# Designing a minibinder for a HicB-like antitoxin, residue by residue

The target here is a HicB-like antitoxin of toxin-antitoxin system domain-containing protein from Methylomicrobium, and the sequence used may be just one domain of it. Antitoxins of this family are known for neutralizing a partner toxin, HicA. The structures and outcomes below were all computed; nothing was measured in a lab.

Target sequence: MKYVAIIEPTNKGFSAYSPDIPGYIAKGVTEESAKDALKEAISYHIEKLREVGLDIPRSYCRAETIDIAT

Starting binder, 78 residues: SEDAELAGRTFDRLLEAFKEIRETGKVSSEQLDLMREMVELLKRIRAKGLEREFRYPLRRFEKLVITPEMKEIYRQVQ

Co-folded model of the target and the binder:
């Protein structure tokens, strides 16, 4: 299962979140570690949802780059 | 947002208790306090106009509402 991750620089490194799962933000000193921490946080949340029989959040967001004419 | 992060952590705490509540039909005062905290967080998120940060935890929270005491607390969400 795949979710879009948005990674942003911060004063102390990076933060990561998915627009499909609001409220789960992770941090790391590198982009990779922030992404890995997000993966762990989302995995835990999904595991708990499955344990109680709740629906898994759908992955519907896409991220693309666009060219801006200047 | 900070409120959405708190809502996620509060929701996960409620999930930890949910199996016991479902099996026994009983909810503790501590668990009801967590639900009241969740309601306040949802109200703050809604007041800020944060649609996606509001809808996701709201839809998950309402599925945990299975006892009369929980239903009364949930009704306070607008």
């Amino acid at each position: 299962m795949k979710y879009v991750a948005i990674i942003e620089p911060t004063n102390k490194g990076f933060s990561a979140y998915s627009p499909d799962i609001p409220g789960y933000i992770a941090k790391g000193v590198t982009e990779e570690s922030a992404k890995d921490a997000l993966k762990e946080a989302i995995s835990y949340h999904i595991e708990k949802l499955r344990e109680v029989g709740l629906d898994i959040p759908r992955s519907y967001c896409r991220a693309e780059t666009i060219d801006i004419a200047t | 947002s900070e409120d959405a992060e708190l809502a996620g952590r509060t929701f996960d705490r409620l999930l930890e208790a949910f199996k016991e509540i479902r099996e026994t039909g009983k909810v503790s005062s501590e668990q009801l306090d967590l639900m009241r905290e969740m309601v306040e967080l949802l109200k703050r998120i809604r007041a800020k106009g944060l649609e996606r940060e509001f809808r996701y935890p709201l839809r998950r929270f309402e599925k945990l509402v299975i006892t009369p005491e929980m239903k009364e607390i949930y009704r306070q969400v607008q």

In the starting model, two of the binder's helices did the work. Helix 1 ran from the target's loop at G23, Y24 and I25 to the helix that spans Y44 to V52. On the binder, E5 sat against I25, F11 against H45 and L49, and L15 against K48 and V52. Polar side chains worked alongside them: D12 hydrogen-bonded to Y24 and H45, E16 to Y44, and R22 to the backbone of V52.

Helix 3 covered the loops on the other side. Binder residue R52 reached P19, D20 and Y60, while Y56 lay among I21, P22 and P57 and hydrogen-bonded to H45. Further along, R60 and K63 met the target at D55 and L54. Each round changed one or two residues of the best design so far, called the reference.

## Helix 3 over the proline loops, with partners on helix 1

Round 1 combined K19N on helix 1 with Y56S on helix 3. The variant was likely a looser binder than the reference, which stayed unchanged. K19 had rested against the target's E51, and Y56 had filled the space by I21, P22 and P57 while hydrogen-bonding to H45. With both changed, the model no longer settled on a trusted placement, so no new contacts can be read. Serine keeps a hydroxyl but has far less bulk than tyrosine, which may have mattered, though the pair can't be untangled.

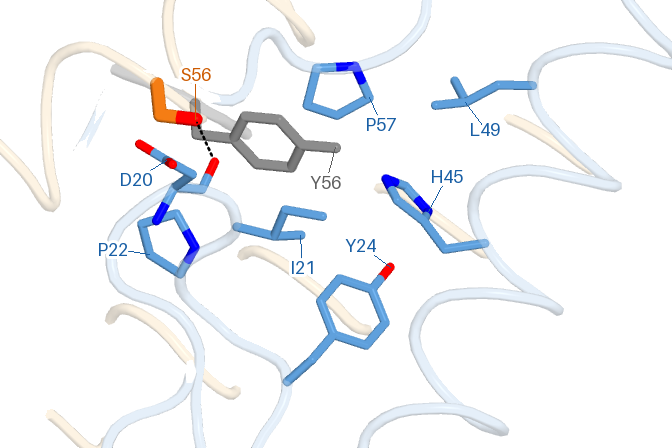
Close-up of Y56S, with the old side chain in gray, the new one in orange and target residues including I21, P22, H45 and P57 in blue. In every panel, a dashed line is a polar contact in that particular model; the text counts only contacts that most of the models share.

Round 2 joined A4L, near the start of helix 1, to R52F on helix 3. Predicted binding went down, and the reference was kept. A4 had made only slight contact with the target's G23. R52 had been busier, with a hydrogen bond to the backbone of P19, a salt bridge with D20 and a hydrogen bond to Y60. Phenylalanine has no charge to offer D20, a plausible source of trouble, but A4L came along too and the variant had no reliable pose to inspect.

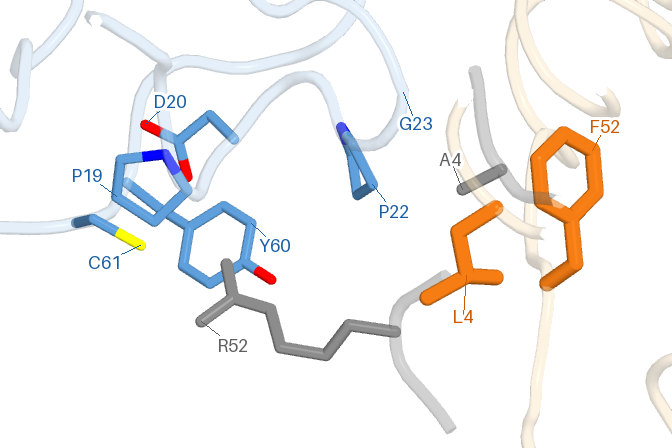
Close-up of R52F and A4L, laid onto the earlier design's pose, with target residues including P19, D20, G23 and Y60.

Round 3 made two valines, E16V on helix 1 and Y56V on helix 3. This was a predicted decline from the reference, so neither valine was carried forward. E16 had hydrogen-bonded to the target's Y44, and Y56 had both its packing and its bond to H45. A valine side chain can't hydrogen-bond at all, so the likely cost was polar contact at two places. Which loss counted for more is unknown, since the binder's position was again uncertain.

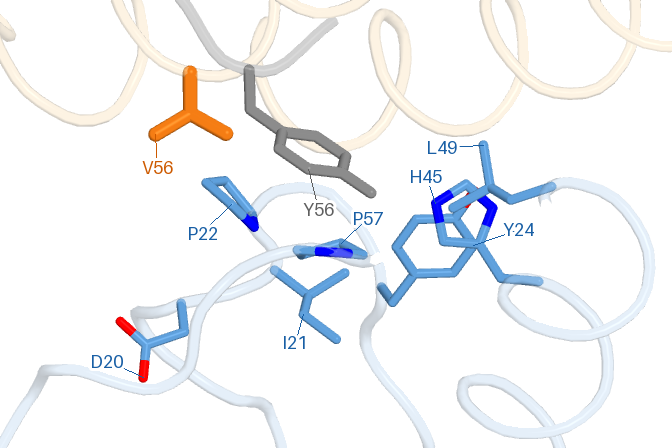
Close-up of Y56V, with target residues including I21, P22, H45 and P57.

Round 4 put E16R on helix 1 together with E53Y on helix 3. The double mutant was likely looser than the reference, and both glutamates remained. E16 was the partner of Y44 on the target, while E53 leaned on P22. Arginine reverses the charge at position 16, which may have hurt. Tyrosine beside a proline is often a reasonable match, but this round can't judge E53Y by itself, and no dependable arrangement emerged.

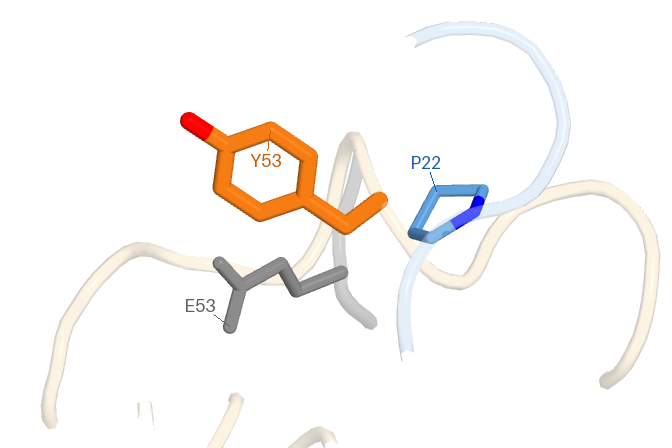
Close-up of E53Y, laid onto the earlier design's pose, with target residue P22.

## The I25 loop and the L54 loop

Round 5 changed a single residue near the start of helix 1, E5R. Predicted binding stayed put, and the reference kept its glutamate. E5 had packed against the target's I25; the new arginine only grazed G23 instead. Swapping a negative charge for a positive one with so little effect suggests that neither charge was doing much here at this stage.

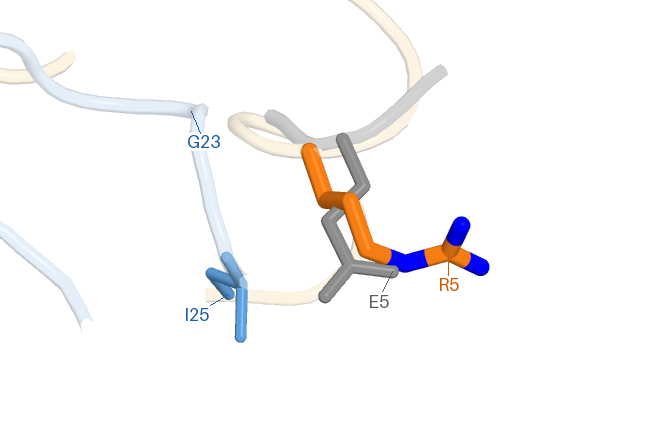
Close-up of E5R, with target residues G23 and I25.

Round 6 placed a proline in helix 3, L64P. The result was a predicted decline, and L64 stayed. In the reference this leucine had only a light touch on the target's L54, so its direct contact doesn't explain much. Proline tends to disrupt helices, so the damage was probably to the binder's own shape. The modelled complex lost its clear placement.

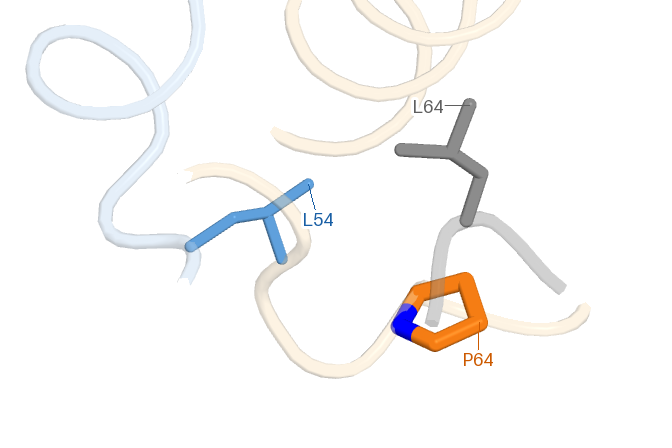
Close-up of L64P, laid onto the earlier design's pose, with target residue L54.

## Three aromatic trials: positions 11, 56 and 5

Round 7 tried F11Y, in the middle of helix 1. It was likely a looser binder than the reference, and F11 was retained. That phenylalanine had packed on the target's H45 and L49. Tyrosine is nearly the same shape but carries a polar hydroxyl, which may be unwelcome next to a greasy leucine. No confident arrangement was left to check that idea against.

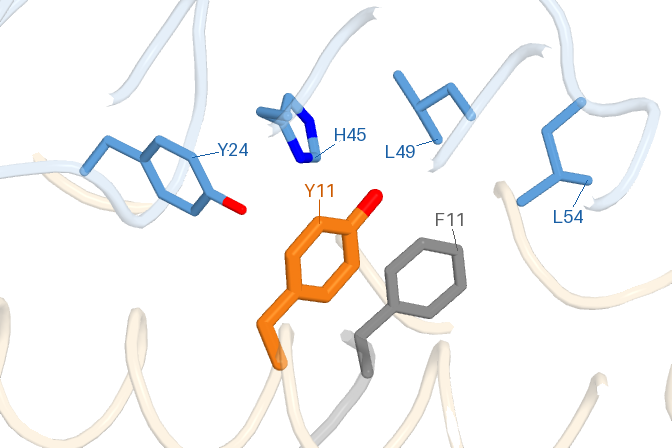
Close-up of F11Y, with target residues including Y24, H45 and L49.

Round 8 returned to helix 3 with Y56I, this time alone. Predicted binding went down, and the reference kept Y56. Isoleucine is bulky and greasy, so it could in principle still sit near I21, P22 and P57, but it can't hydrogen-bond to H45. That missing bond, the missing aromatic ring, or both may be to blame. As a lone change, it ties the predicted loss to position 56 itself, although the model gave no trustworthy pose.

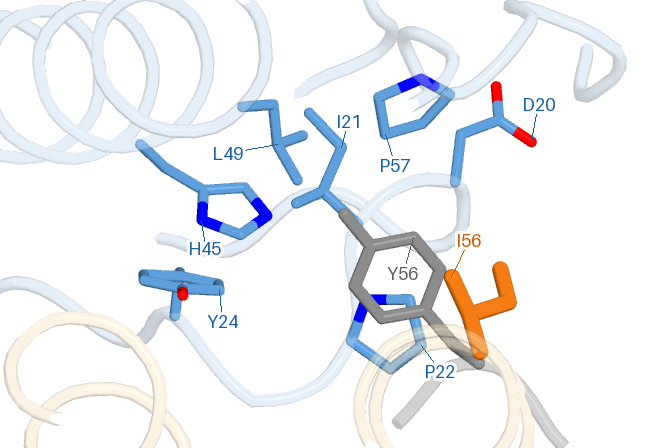
Close-up of Y56I, with target residues including I21, P22, H45 and P57.

Round 9 tested E5Y, back near the start of helix 1. There was no predicted departure from the reference, which was left as it was. Tyrosine packed on the target's I25 just as the glutamate had. An acid, a base and an aromatic ring had now all given about the same result here, so position 5 seemed tolerant.

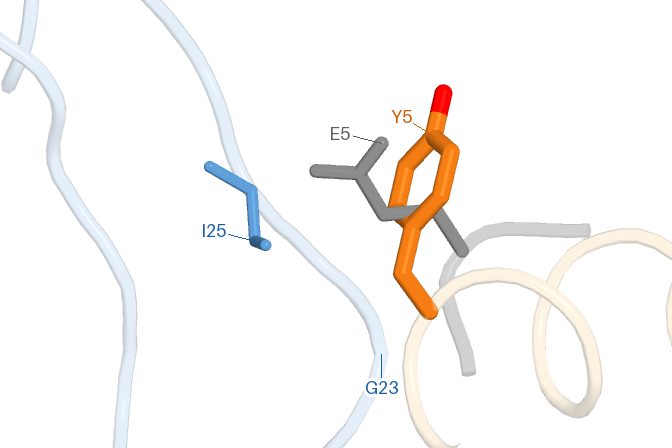
Close-up of E5Y, with target residues G23 and I25.

## The first turns of helix 1 beside G23, Y24 and I25

Round 10 changed A4H, one residue before E5. The variant was likely a far tighter binder than the reference, and H4 was carried forward. Alanine had merely brushed the target's G23, whereas histidine packed on I25. Other contacts shifted too: E5 formed a salt bridge with K27, D12 packed on H45, and R52 packed on P22. In exchange, F11 let go of L49 and L15 let go of V52. The larger ring offers more surface to the loop, which probably helped, but with so much moving at once it can't take all the credit.

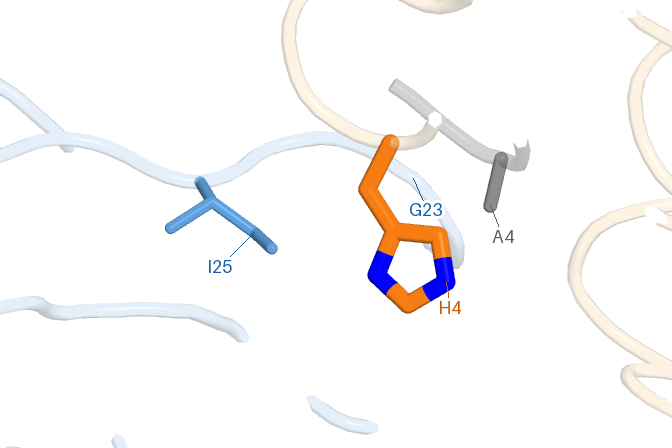
Close-up of A4H, with target residues G23 and I25.

Round 11 introduced G8A, one helical turn further on, with H4 in place. Predicted binding went down sharply, and G8 stayed in the reference. G8 had used its backbone to hydrogen-bond to the target's Y24. A8 packed on G23 and Y24 but no longer made that bond. Around it, H4 moved from I25 to P22, the salt bridge between E5 and K27 disappeared, and D12 lost its packing on Y24. L15 regained V52 and R52 packed on Y60, without rescuing the prediction. Even one added methyl group may have been too much for this crowded stretch.

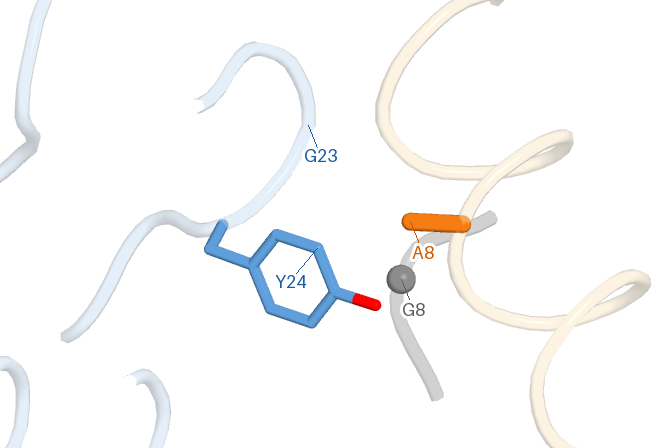
Close-up of G8A, with target residues G23 and Y24.

## The middle of helix 1 along Y44 to V52

Round 12 made F11L. This was a predicted improvement over the reference, so L11 joined H4 in the new one. The contacts alone don't explain it: F11 had packed on the target's H45, while L11 only skimmed Y24 and H45. E16 gained packing on Y44, and L64 lost its contact with L54. Perhaps a smaller side chain that is still greasy relieved some crowding.

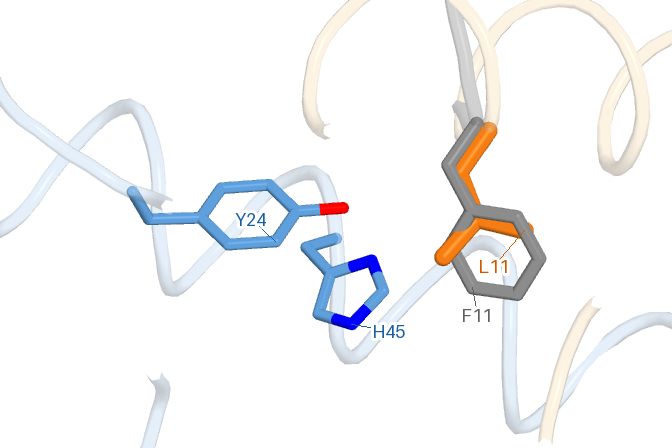
Close-up of F11L, with target residues Y24 and H45.

Round 13 tested E16R by itself. It was likely a far looser binder than the reference, and E16 was kept. By now this glutamate both hydrogen-bonded to and packed on the target's Y44. Arginine is long enough to reach, so the reversed charge is the more likely problem. The prediction no longer held the binder in a definite place.

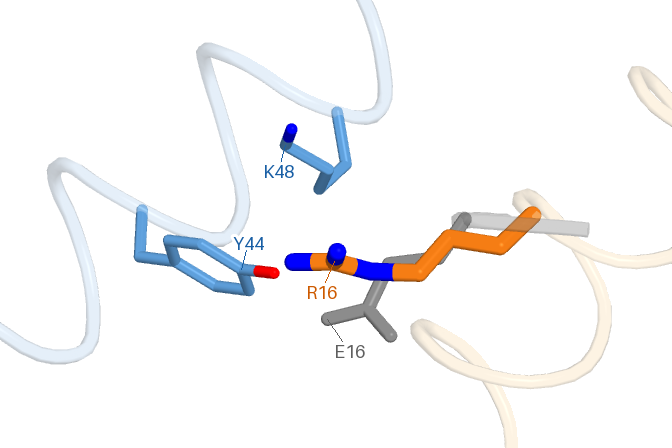
Close-up of E16R, laid onto the earlier design's pose, with target residues Y44 and K48.

Round 14 changed R22F, toward the far end of helix 1. Predicted binding went down steeply, and R22 remained. Its side chain had hydrogen-bonded to the backbone of V52 on the target. Phenylalanine has no polar group to replace that bond, which is the simplest reading of the loss, though the resulting pose was too unsure to show what took its place.

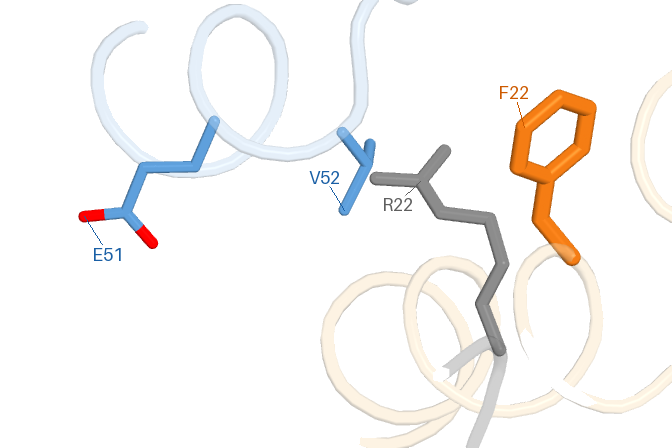
Close-up of R22F, with target residues E51 and V52.

## R52 beside P19 and D20

Round 15 paired L11F on helix 1 with R52Y on helix 3. The outcome was a large predicted decline, and the reference kept L11 and R52. L11 had made only faint contact with Y24 and H45, while R52 hydrogen-bonded to the backbone of P19. L11F by itself would simply restore the earlier reference, which had a confident pose, so R52Y probably contributed much of the drop. Tyrosine lacks arginine's positive charge.

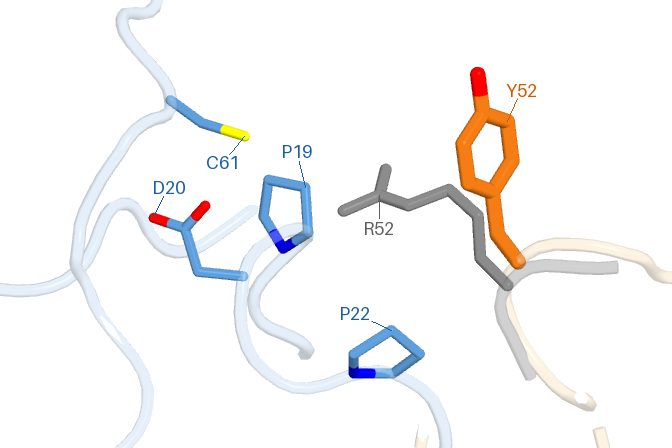
Close-up of R52Y, laid onto the earlier design's pose, with target residues including P19, D20 and P22.

Round 16 made R52I alone. The variant was likely far looser than the reference, and R52 stayed. Isoleucine can neither hydrogen-bond to the backbone of P19 nor carry a charge, so losing arginine's polar reach is a likely cause. The computed complex again had no settled geometry.

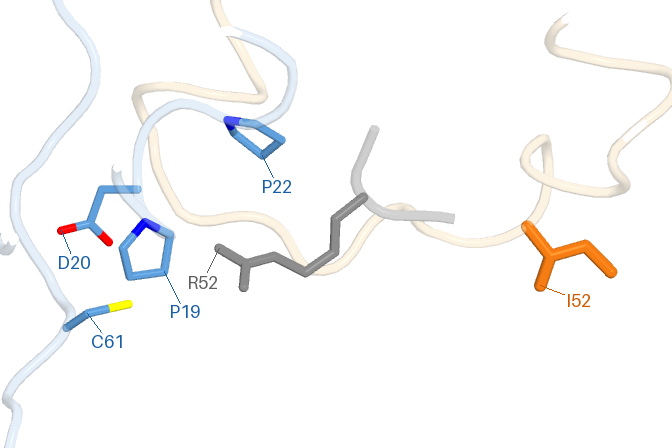
Close-up of R52I, laid onto the earlier design's pose, with target residues including P19, D20 and P22.

## Positions 4, 8 and 15 on helix 1

Round 17 changed two residues together, H4A and G8A. Predicted binding went up, and both alanines entered the reference alongside L11. H4 had packed on the target's G23 and I25; A4 went back to a passing contact with G23. A8 packed on G23 and Y24 and, unlike in round 11, kept the backbone hydrogen bond to Y24. The smaller residue at position 4 may have left room for A8 to fit. L11 had also arrived since the earlier test, however, so the change in fortune can't be pinned on position 4 alone.

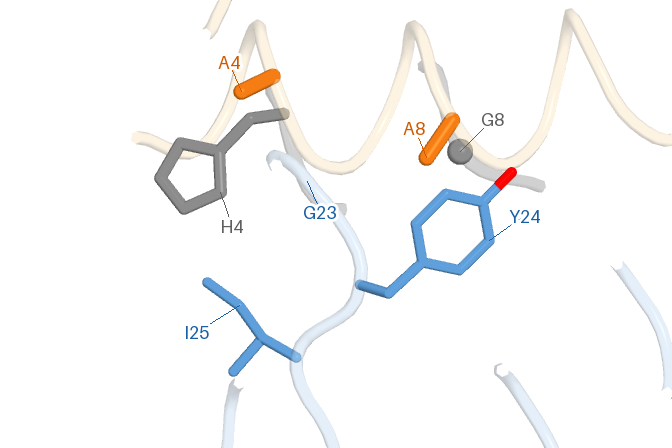
Close-up of G8A and H4A, with target residues G23, Y24 and I25.

Round 18 tried L15I, in the stretch of helix 1 that faces the target's helix. This was a large predicted decline, and L15 was kept. The leucine had packed on K48 and L49. Isoleucine is equally greasy and much the same size, so the difference probably lies in its shape, which branches closer to the backbone. The model offered no clear pose to confirm this.

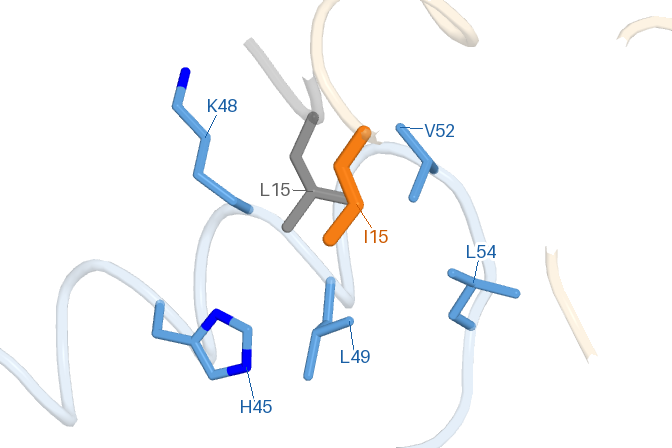
Close-up of L15I, with target residues including K48, L49 and V52.

## The final design

The best design overall was the one from round 17. It differs from the start at only two positions, G8A and F11L, because position 4 went to histidine and then back to alanine. It is predicted to bind far better than the starting design, with a confident interface.

Final binder: SEDAELAARTLDRLLEAFKEIRETGKVSSEQLDLMREMVELLKRIRAKGLEREFRYPLRRFEKLVITPEMKEIYRQVQ

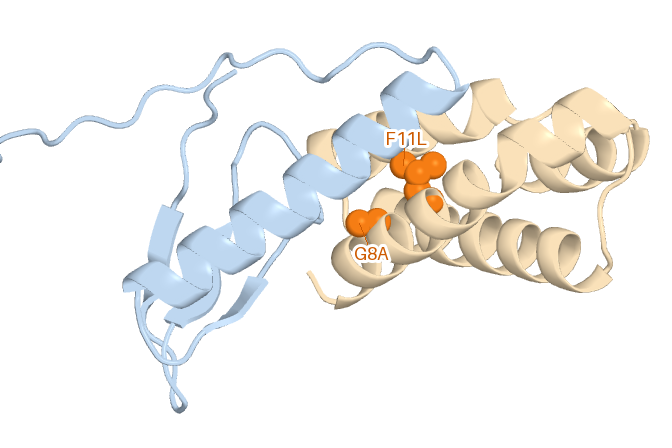
The whole final complex, target in pale blue and binder in pale orange, with the side chains that differ from the start as orange spheres.

## What this target wants from a binder

The predictions favor a first helix that fits closely against the G23 to I25 loop and then follows the target's helix from Y44 to V52. Near the loop, small residues did well: in the final model, A8 packs on G23 and Y24 while its backbone hydrogen-bonds to Y24. Positions 4 and 8 are best chosen together. Histidine at 4 looked strong beside G8, G8A looked poor beside that histidine, and alanine at both looked better still once L11 was present. Position 5 tolerated very different side chains, at least in the starting background.

Along the target's helix, the predictions favor a greasy residue at 11, with leucine ahead of phenylalanine and tyrosine disfavored. They favor leucine rather than isoleucine at 15, against K48 and L49. Position 16 should stay acidic to meet Y44; arginine failed there when tested alone, and valine was tried only alongside another change. D12, never mutated, holds Y24 and H45 in the final model. R22 should keep its polar reach to the backbone of V52, since phenylalanine was strongly disfavored.

On helix 3, Y56 looks central. It packs among I21, P22, H45 and P57 and hydrogen-bonds to H45, and isoleucine alone couldn't replace it. Serine and valine also came out worse, though each had a partner mutation. R52 is best left as arginine near P19 and D20: isoleucine alone was strongly disfavored, and phenylalanine and tyrosine fared badly in pairs. Proline at 64 is best avoided. K19N, A4L and E53Y were never tested alone, so the predictions leave those three open.